# Nanobody replacements against proteasome chaperone 4

An exposed isoleucine marks this largely helical site on proteasome chaperone 4 from Nakaseomyces. The starting nanobody gathers aromatic side chains around it and reaches charged residues at the edges of the site.

Target sequence: MSQIVVDGLLVRVDCDVEDGVKSPISLNLCLSGDEELKSSRLECYYYTIMGRKDDVLGIPLRDTSSDWIRDLARLCATMITKKYNKPCYVTISTVGENNFQASTIPLLAAVKEHVATLVN

Starting nanobody: QVQLQESGGGLVQAGGSLRLSCAASGGTSDIAYMAWFRQAPGKAREFAAGIFVSSGHTDYEDSVKGRFTISRDNAKNTMYLQMNSLKPEDTAVYYCAADTEEGLYDTDFYSDFAYWGKGTQVTVSS

Predicted structure:
């Protein structure tokens, strides 16, 4: 598990990887603001697989009213499936409110680095 | 082939404002992210601000937060950078850049964008 702070938003990154050609990668992000509460709420759940000709196919398994959280989940899941040729599940949970927005590129970079430590 | 054309650079006094524009043309349907980079004399080119085309979400380098605002007009395929409270250290050549979603995943985000403009000079006098 790793953590990053972007624009005052604390993001906890957790990833589970199993060996195997078709074994999925599971990524879990937890977003919290200035304070930590004891409970979190699942906000978004996204699934990707590699399709034909290197296209990634994605399915939202639980949608959210937050366009930013939806896009973050999709981008993370797509990036992982594209890079590793494995199915990917991404969950994004929030503590407190669900109207967070922050710079996306640092978060994508942190996810990419964290997953790379686990898959290889 | 995507082509990017910057405009709006020039000379401005410290504390002043300037608005840069970047018009995108060609096969723009694959563009997922547009950004402004800047390169001061003798320094490496650095990211300043970026915007996701579909969602409108923005990213800013810390040194420009609160002073610069990136925006996009989807109908015109044009990105803007509103620069307020300009300082002499903002003097640089400003480049428009654009990338595909795949490009964001595979490379150093801040140096390997697929498409680049030729740049526009911004000079801030003290």
């Amino acid at each position: 598990m790793s953590q990053i702070v972007v624009d005052g938003l604390l993001v906890r990154v957790d990833c589970d990887v199993e060996d195997g050609v078709k074994s999925p990668i599971s990524l879990n992000l937890c977003l919290s603001g200035d304070e930590e509460l004891k409970s979190s709420r699942l906000e978004c759940y996204y699934y990707t697989i590699m399709g034909r000709k290197d296209d990634v196919l994605g399915i939202p398994l639980r949608d959210t009213s937050s366009d930013w959280i939806r896009d973050l989940a999709r981008l993370c899941a797509t990036m992982i499936t594209k890079k590793y040729n494995k199915p990917c599940y991404v969950t994004i949970s929030t503590v407190g409110e669900n109207n967070f927005q922050a710079s996306t590129i640092p978060l994508l970079a942190a996810v990419k680095e964290h997953v790379a430590t686990l898959v290889n | 082939q995507v082509q990017l054309q910057e405009s709006g650079g020039g000379l401005v006094q410290a504390g002043g404002s300037l608005r840069l524009s970047c018009a995108a043309s060609g096969g723009t349907s694959d563009i997922a992210y547009m950004a402004w980079f800047r390169q001061a004399p003798g320094k490496a080119r650095e990211f300043a601000a970026g915007i996701f085309v579909s969602s409108g979400h923005t990213d800013y380098e810390d040194s420009v937060k609160g002073r610069f605002t990136i925006s996009r007009d989807n109908a015109k395929n044009t990105m803007y950078l509103q620069m307020n409270s300009l300082k002499p250290e903002d003097t640089a050549v400003y480049y428009c850049a654009a990338d595909t979603e795949e490009g964001l995943y595979d490379t150093d985000f801040y140096s390997d964008f697929a498409y680049w403009g030729k740049g526009t000079q911004v000079t801030v006098s003290s």

All structures here, and every judgement that a replacement helps, harms or preserves binding, are computed rather than measured. Numbering runs sequentially along each chain and follows no antibody scheme. The isoleucine is target Ile105. Each variant is built on, and compared with, the best design so far, called the parent.

## Thr58 to Leu and Asp59 to Asn

Carrying Thr58 to Leu and Asp59 to Asn in CDR2, the nanobody is predicted to bind far less well than the parent. Thr58 only grazes target Ser103, while Asp59 rests against target Ser103 and Ile105 and hydrogen bonds to the Thr104 backbone. The variant cannot be placed reliably, so the effects of added bulk and lost charge remain unclear.

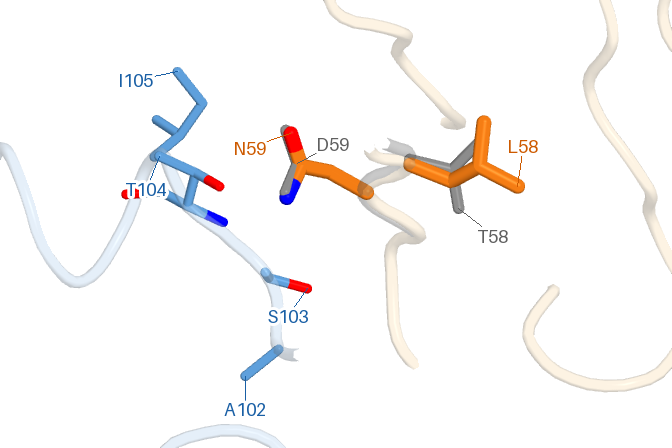
Thr58 to Leu and Asp59 to Asn, with old side chains in gray, new ones in orange and target Ala102 through Ile105 in blue. Throughout, dashed lines are the polar contacts of just the one model drawn; some don't hold up in repeat predictions, and the text doesn't count them.

## Glu101 to Ser and Asp106 to Ser

Given Glu101 to Ser and Asp106 to Ser in CDR3, the variant is expected to fall far short of the parent. No dependable complex emerges. Glu101 forms a salt bridge with target Arg74 and lies against Leu75, whereas Asp106 has no steady partner, so shortening Glu101 is the likelier cause.

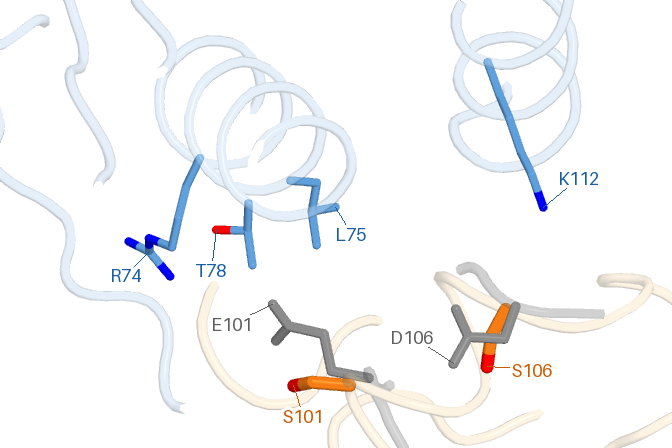
Glu101 to Ser and Asp106 to Ser, with target Arg74, Leu75, Thr78 and Lys112.

## Phe52 to Trp and Glu102 to Asp

With Phe52 to Trp in CDR2 and Glu102 to Asp in CDR3, the predicted outcome is tighter binding. Trp52 keeps the contacts with target Leu75, Thr104 and Ile105 and also reaches Leu108. Asp102 retains the salt bridge to target Lys82, though it no longer packs against it.

Elsewhere, binder Thr107 gains a backbone hydrogen bond to target Lys112, while binder His57 loses its bond to the target Trp68 backbone. The larger ring plausibly covers the hydrophobic patch better, but neither replacement is tested alone. This variant becomes the parent.

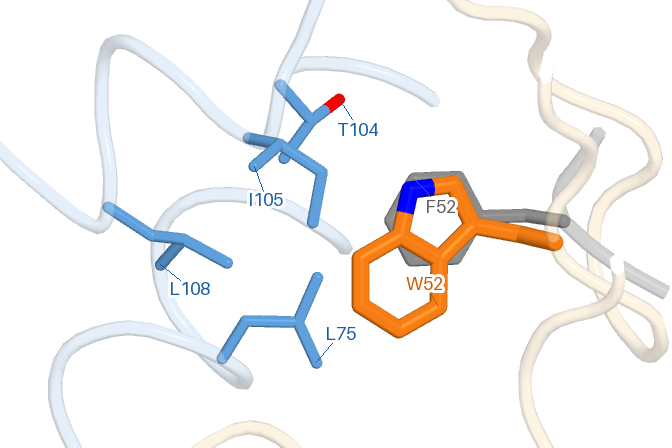
Phe52 to Trp, with target Leu75, Thr104, Ile105 and Leu108.

## Tyr33 to Phe and Ser55 to Glu

The thing to know about Tyr33 to Phe in CDR1 and Ser55 to Glu in CDR2 is that together they strengthen the predicted interaction. Phe33 still meets target Ile105 without the hydroxyl. Where Ser55 only brushes target Asp71, Glu55 lies against it and forms a salt bridge with target Arg74, which may outweigh the repulsion between the two acids. Binder Tyr110 also gains contact with target Pro106. Both replacements are carried into the new parent.

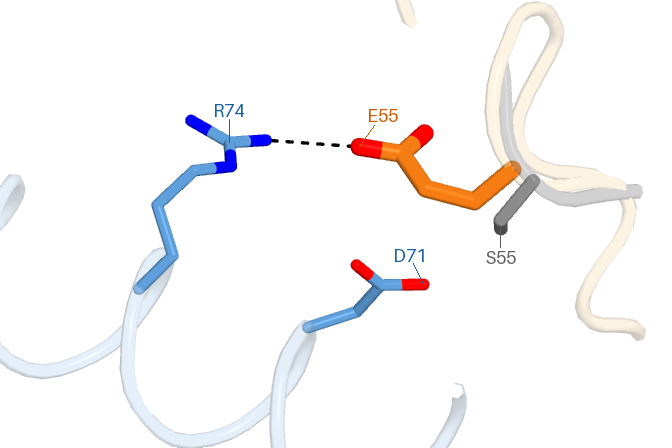
Ser55 to Glu, with target Asp71 and Arg74.

## Asp59 to Arg and Asp102 to Asn

Carrying Asp59 to Arg and Asp102 to Asn, the nanobody is severely impaired in predicted binding. Its position on the target is uncertain. In the parent, Asp59 hydrogen bonds to the backbone of target Thr104 and Ile105, a role that a long, positive arginine probably cannot fill. Asparagine at 102 also removes the charge that pairs with target Lys82.

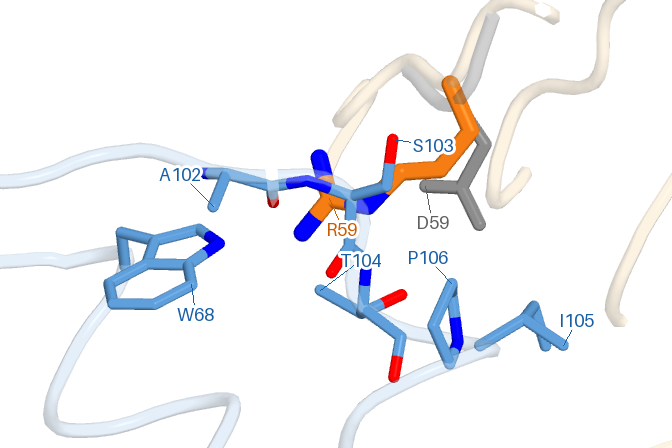
Asp59 to Arg, with target Trp68 and Ala102 through Pro106.

## Trp52 to Thr and Glu55 to Asp

Given Trp52 to Thr and Glu55 to Asp, the variant is expected to bind much more weakly than the parent. It finds no convincing placement. Threonine is probably too small to cover target Leu75, Ile105 and Leu108 as tryptophan does, and aspartate may stay near target Asp71 while reaching Arg74 less easily.

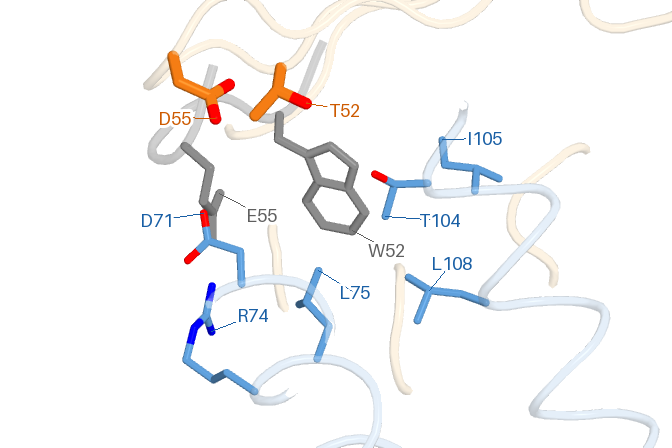
Trp52 to Thr and Glu55 to Asp, with target Asp71, Arg74, Leu75, Ile105 and Leu108.

## His57 to Phe and Phe109 to Leu

For His57 to Phe in CDR2 and Phe109 to Leu in CDR3, the prediction is looser binding than the parent's. Phe57 touches target Asp67, Trp68, Asp71 and Gln101 but cannot make histidine's hydrogen bond to Asp71. Leu109 keeps target Ile105 and adds Pro106, yet gives up Leu108, Ala109 and Lys112. Either loss could account for the decline.

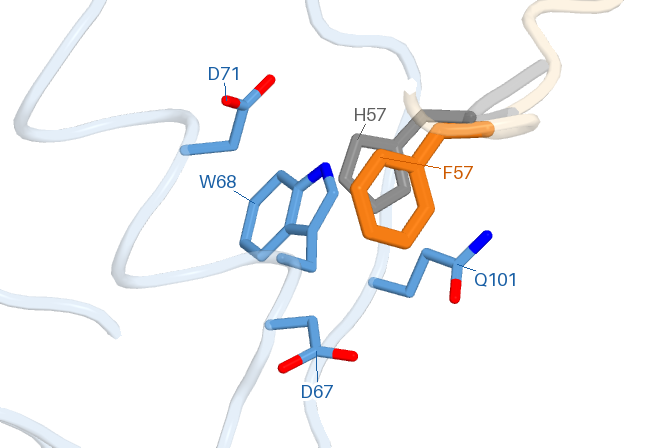
His57 to Phe, with target Asp67, Trp68, Asp71 and Gln101.

## Thr58 to Ser and Asp59 to Asn

Together, Thr58 to Ser and Asp59 to Asn weaken the modelled interaction. Position 58 still only skims target Ser103, while Asn59 keeps aspartate's contacts and adds a hydrogen bond to target Thr104, so the contacts do not explain the result. The same asparagine fares much worse alongside Leu58, which suggests a cost for leucine, although the parents differ.

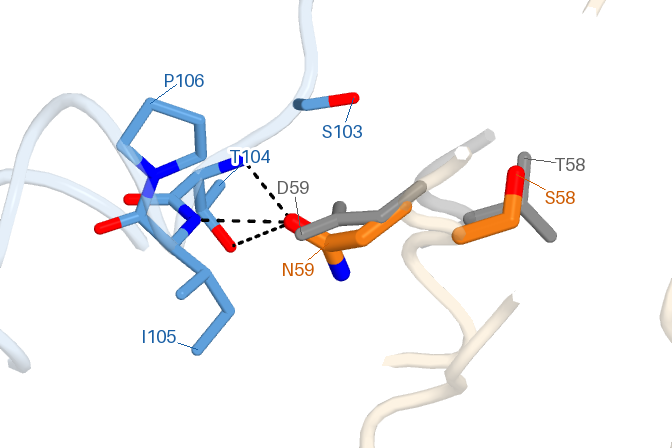
Thr58 to Ser and Asp59 to Asn, with target Ser103 through Pro106.

## Glu55 to Asn and His57 to Asn

Carrying Glu55 to Asn and His57 to Asn, the nanobody is predicted to bind less well than the parent. Asn55 hydrogen bonds to target Asp71 but has no salt bridge to Arg74. Asn57 stays against target Trp68 and exchanges the bond to Asp71 for bonds to Thr104 and the Ala102 backbone. The new neutral bonds apparently do not repay what is lost.

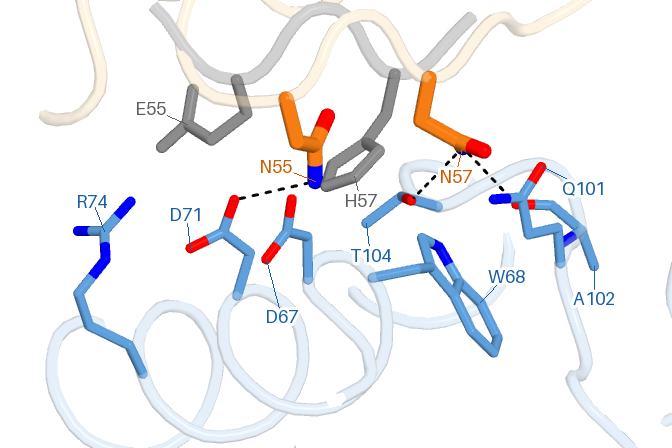
Glu55 to Asn and His57 to Asn, with target Trp68, Asp71, Arg74, Ala102 and Thr104.

## His57 to Ile and Asp59 to Lys

Given His57 to Ile and Asp59 to Lys, expected binding falls far below the parent's. There is no trustworthy structure to inspect. Isoleucine's side chain cannot hydrogen bond to target Asp71 as histidine's does, and lysine, like arginine, probably suits the backbone of target Thr104 and Ile105 poorly.

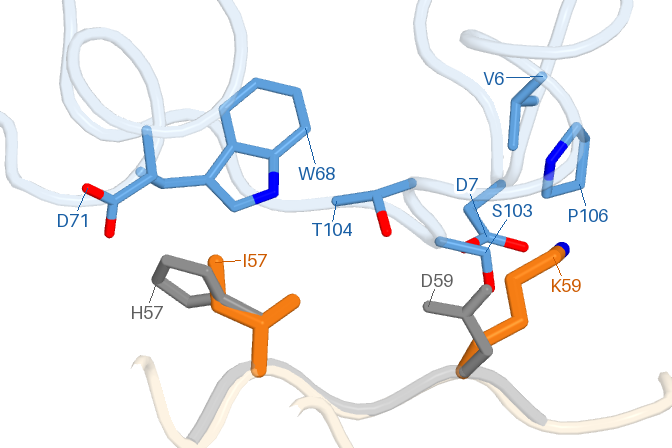
His57 to Ile and Asp59 to Lys, with target Asp7, Trp68, Asp71, Ser103 and Thr104.

## Asp59 to Met and Asp102 to Glu

With Asp59 to Met and Asp102 to Glu, the computed outcome is much looser binding. The complex is left unresolved. Glutamate at 102 already pairs with target Lys82 in the starting design, so suspicion falls on methionine, which lacks the oxygens that Asp59 offers the target backbone.

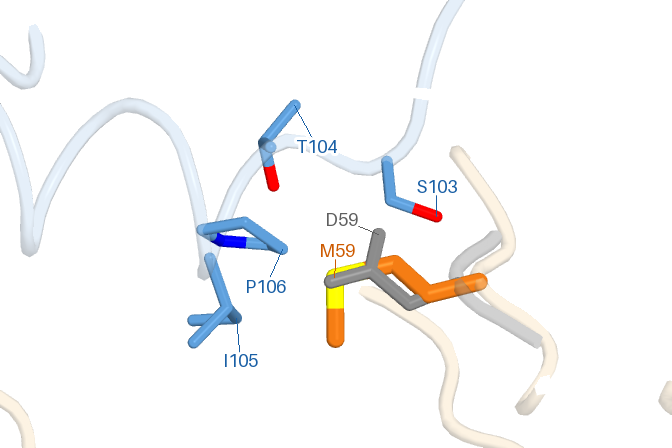
Asp59 to Met, with target Ser103 through Pro106.

## Glu55 to Ser and Tyr110 to Glu

The thing to know about Glu55 to Ser and Tyr110 to Glu is that the pair weakens the predicted interaction. Returning to serine removes the salt bridge with target Arg74. In CDR3, Glu110 makes no lasting contact where tyrosine lies on target Ile105 and Pro106, a nonpolar surface with little to offer a charge. Binder His57 also loses its hydrogen bond to target Asp71. Any of these may contribute.

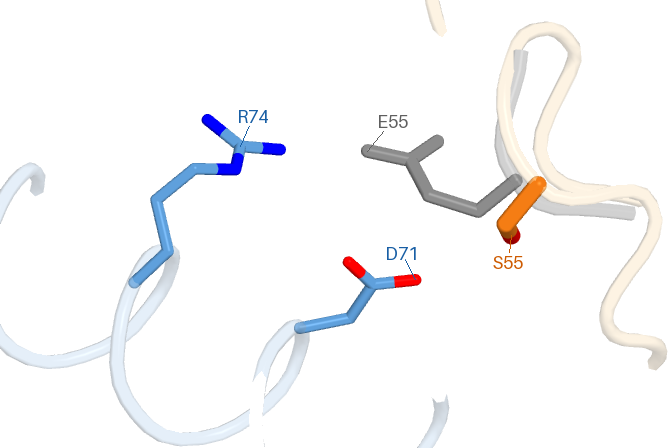
Glu55 to Ser, with target Asp71 and Arg74.

## Phe33 to Ser and Leu104 to Pro

Carrying Phe33 to Ser and Leu104 to Pro, the nanobody is greatly impaired in modelled binding. It adopts no reliable pose. Serine removes a ring that rests on target Ile105. Binder Leu104 makes only glancing contact with that residue, but proline could distort the CDR3 backbone.

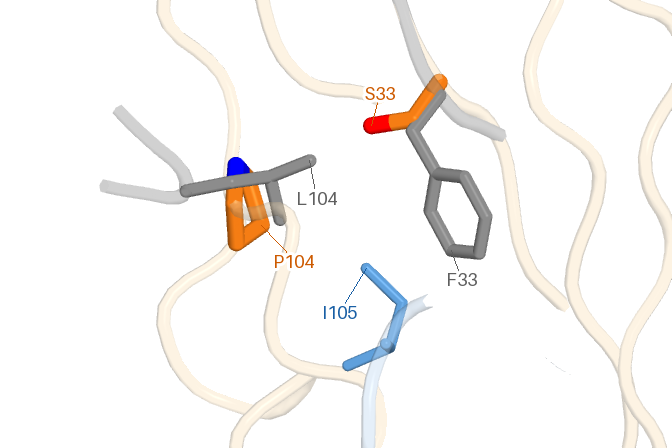
Phe33 to Ser and Leu104 to Pro, with target Ile105.

## Glu101 to Phe and Thr107 to Glu

Given Glu101 to Phe and Thr107 to Glu in CDR3, the variant is expected to trail the parent by a wide margin. The nanobody shifts, with Phe101 meeting target Met79, Lys82 and Lys112 instead of Arg74 and Leu75. Glu107 loses threonine's backbone bond to target Lys112. Binder Glu55 also parts from target Arg74, suggesting that the salt bridges there help set the orientation.

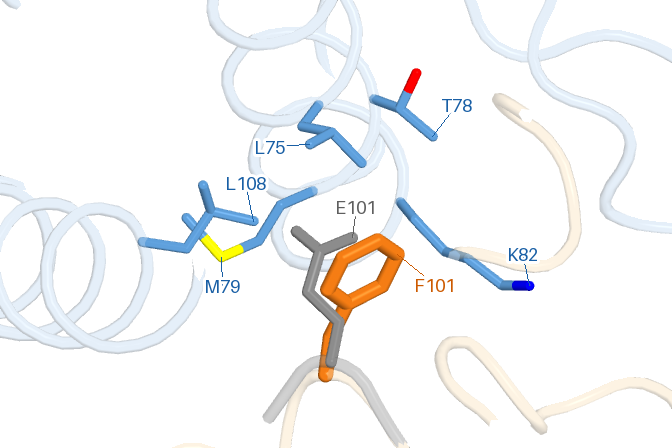
Glu101 to Phe, with target Leu75, Thr78, Met79, Lys82 and Leu108.

## Trp52 to Phe and His57 to Asn

For Trp52 to Phe and His57 to Asn, the prediction is far looser binding than the parent's. Phe52 touches the same hydrophobic residues but lacks the ring nitrogen for a hydrogen bond to target Thr104. Asn57 bonds to that threonine and leaves target Trp68 and Asp71. Binder Glu101 switches from target Arg74 to Lys82, so the disturbance seems to spread beyond CDR2.

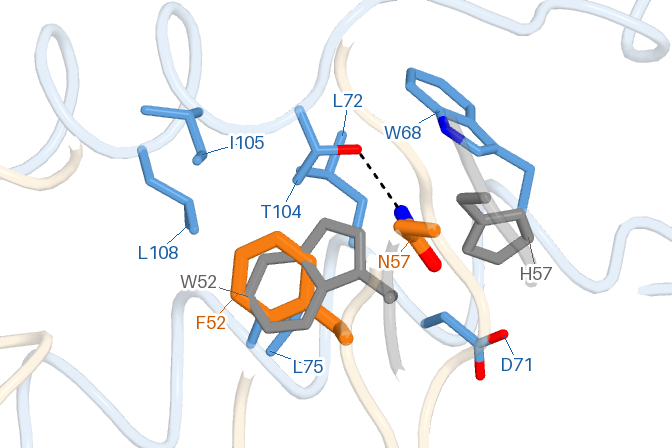
Trp52 to Phe and His57 to Asn, with target Trp68, Asp71, Leu75, Thr104, Ile105 and Leu108.

## Asp102 to Tyr and Tyr105 to Trp

Together, Asp102 to Tyr and Tyr105 to Trp in CDR3 leave predicted binding about where it is. Tyr102 trades the salt bridge with target Lys82 for packing against it and a hydrogen bond to the target Val56 backbone. Trp105 lies against target Leu75, Met79, Lys82 and Leu108 and keeps its backbone bond to Lys112, but loses the Thr78 contact and the bond to the Leu75 backbone. Gains and losses may cancel, and the parent is retained.

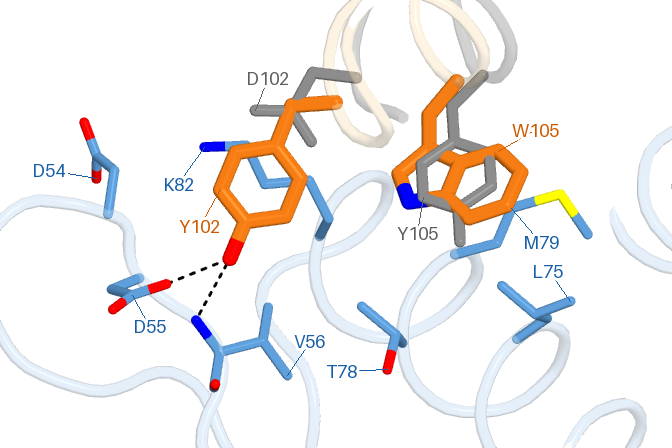
Asp102 to Tyr and Tyr105 to Trp, with target Val56, Leu75, Thr78, Met79 and Lys82.

## Asp102 to Pro and Phe109 to Leu

Carrying Asp102 to Pro and Phe109 to Leu, the nanobody is predicted to bind far more weakly than the parent. No clear binding arrangement emerges. Proline cannot form the salt bridge to target Lys82 and may bend CDR3, while leucine probably again covers less of target Leu108, Ala109 and Lys112.

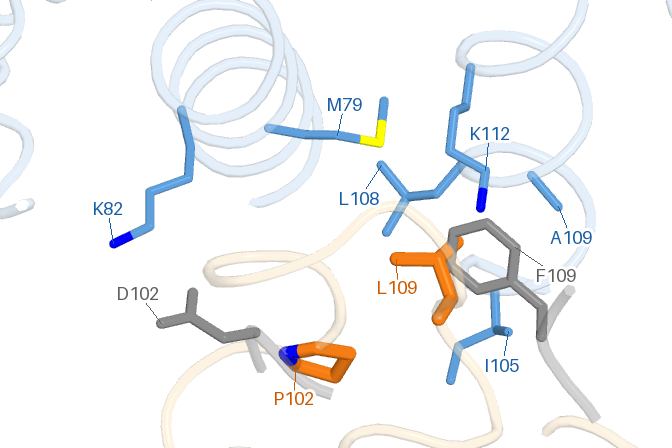
Asp102 to Pro and Phe109 to Leu, with target Lys82, Ile105, Leu108, Ala109 and Lys112.

## Trp52 to Tyr and Glu55 to Lys

Given Trp52 to Tyr and Glu55 to Lys, the variant is expected to fall far short of the parent. Its placement is too uncertain to show new contacts. Lysine may repel target Arg74 where glutamate attracts it, and tyrosine may bring a poorly accommodated hydroxyl to target Leu75, Ile105 and Leu108.

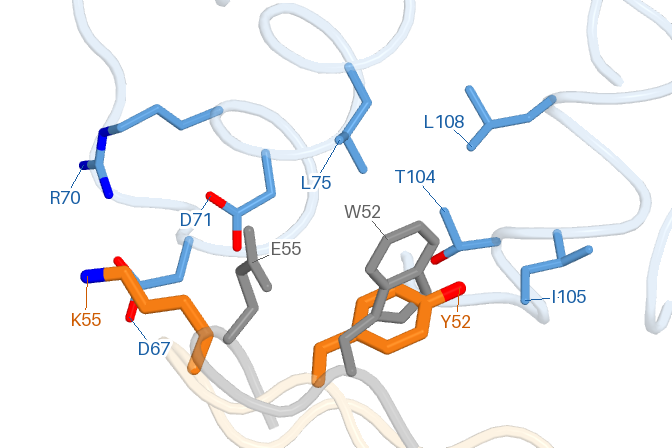
Trp52 to Tyr and Glu55 to Lys, with target Asp71, Leu75, Thr104, Ile105 and Leu108.

## The resulting design

The best design carries Tyr33 to Phe, Phe52 to Trp, Ser55 to Glu and Glu102 to Asp. It is predicted to bind far better than the starting nanobody, and its interface is modelled with confidence.

Final sequence: QVQLQESGGGLVQAGGSLRLSCAASGGTSDIAFMAWFRQAPGKAREFAAGIWVSEGHTDYEDSVKGRFTISRDNAKNTMYLQMNSLKPEDTAVYYCAADTEDGLYDTDFYSDFAYWGKGTQVTVSS

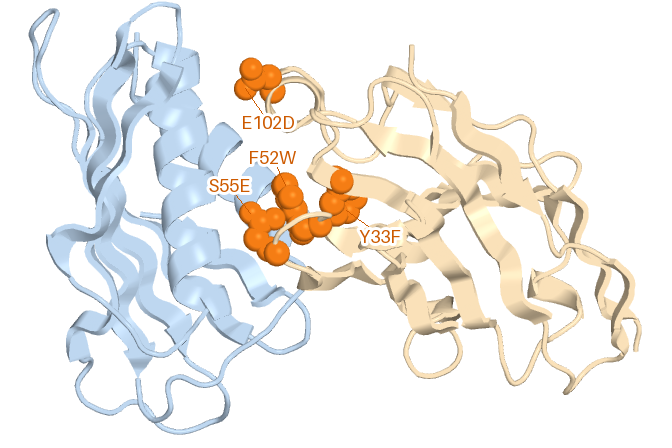
The whole complex, with the target in pale blue, the nanobody in pale orange and side chains that differ from the start as orange spheres.

## What this target wants from a binder

The predictions favor aromatic cover for target Ile105 and its hydrophobic neighbours, supplied by binder Phe33, Trp52, Phe109 and Tyr110. Tryptophan at 52 combines a broad ring with a hydrogen bond to target Thr104. Binder position 105 covers target Met79 and accepts tyrosine or, at least alongside Tyr102, tryptophan.

Around this core, they favor binder Asp59 against the backbone of target Thr104 and Ile105, binder His57 beside target Trp68 and Asp71, and glutamates at binder positions 55 and 101 to pair with target Arg74. Binder Asp102 suits target Lys82, though that salt bridge appears replaceable by other contacts.

Because the replacements come in pairs, preferences at single positions are inferences. With that caution, the predictions argue against shrinking the aromatic residues, replacing Asp59 or His57, removing or reversing the charges facing target Arg74, and placing proline at binder position 102 or 104.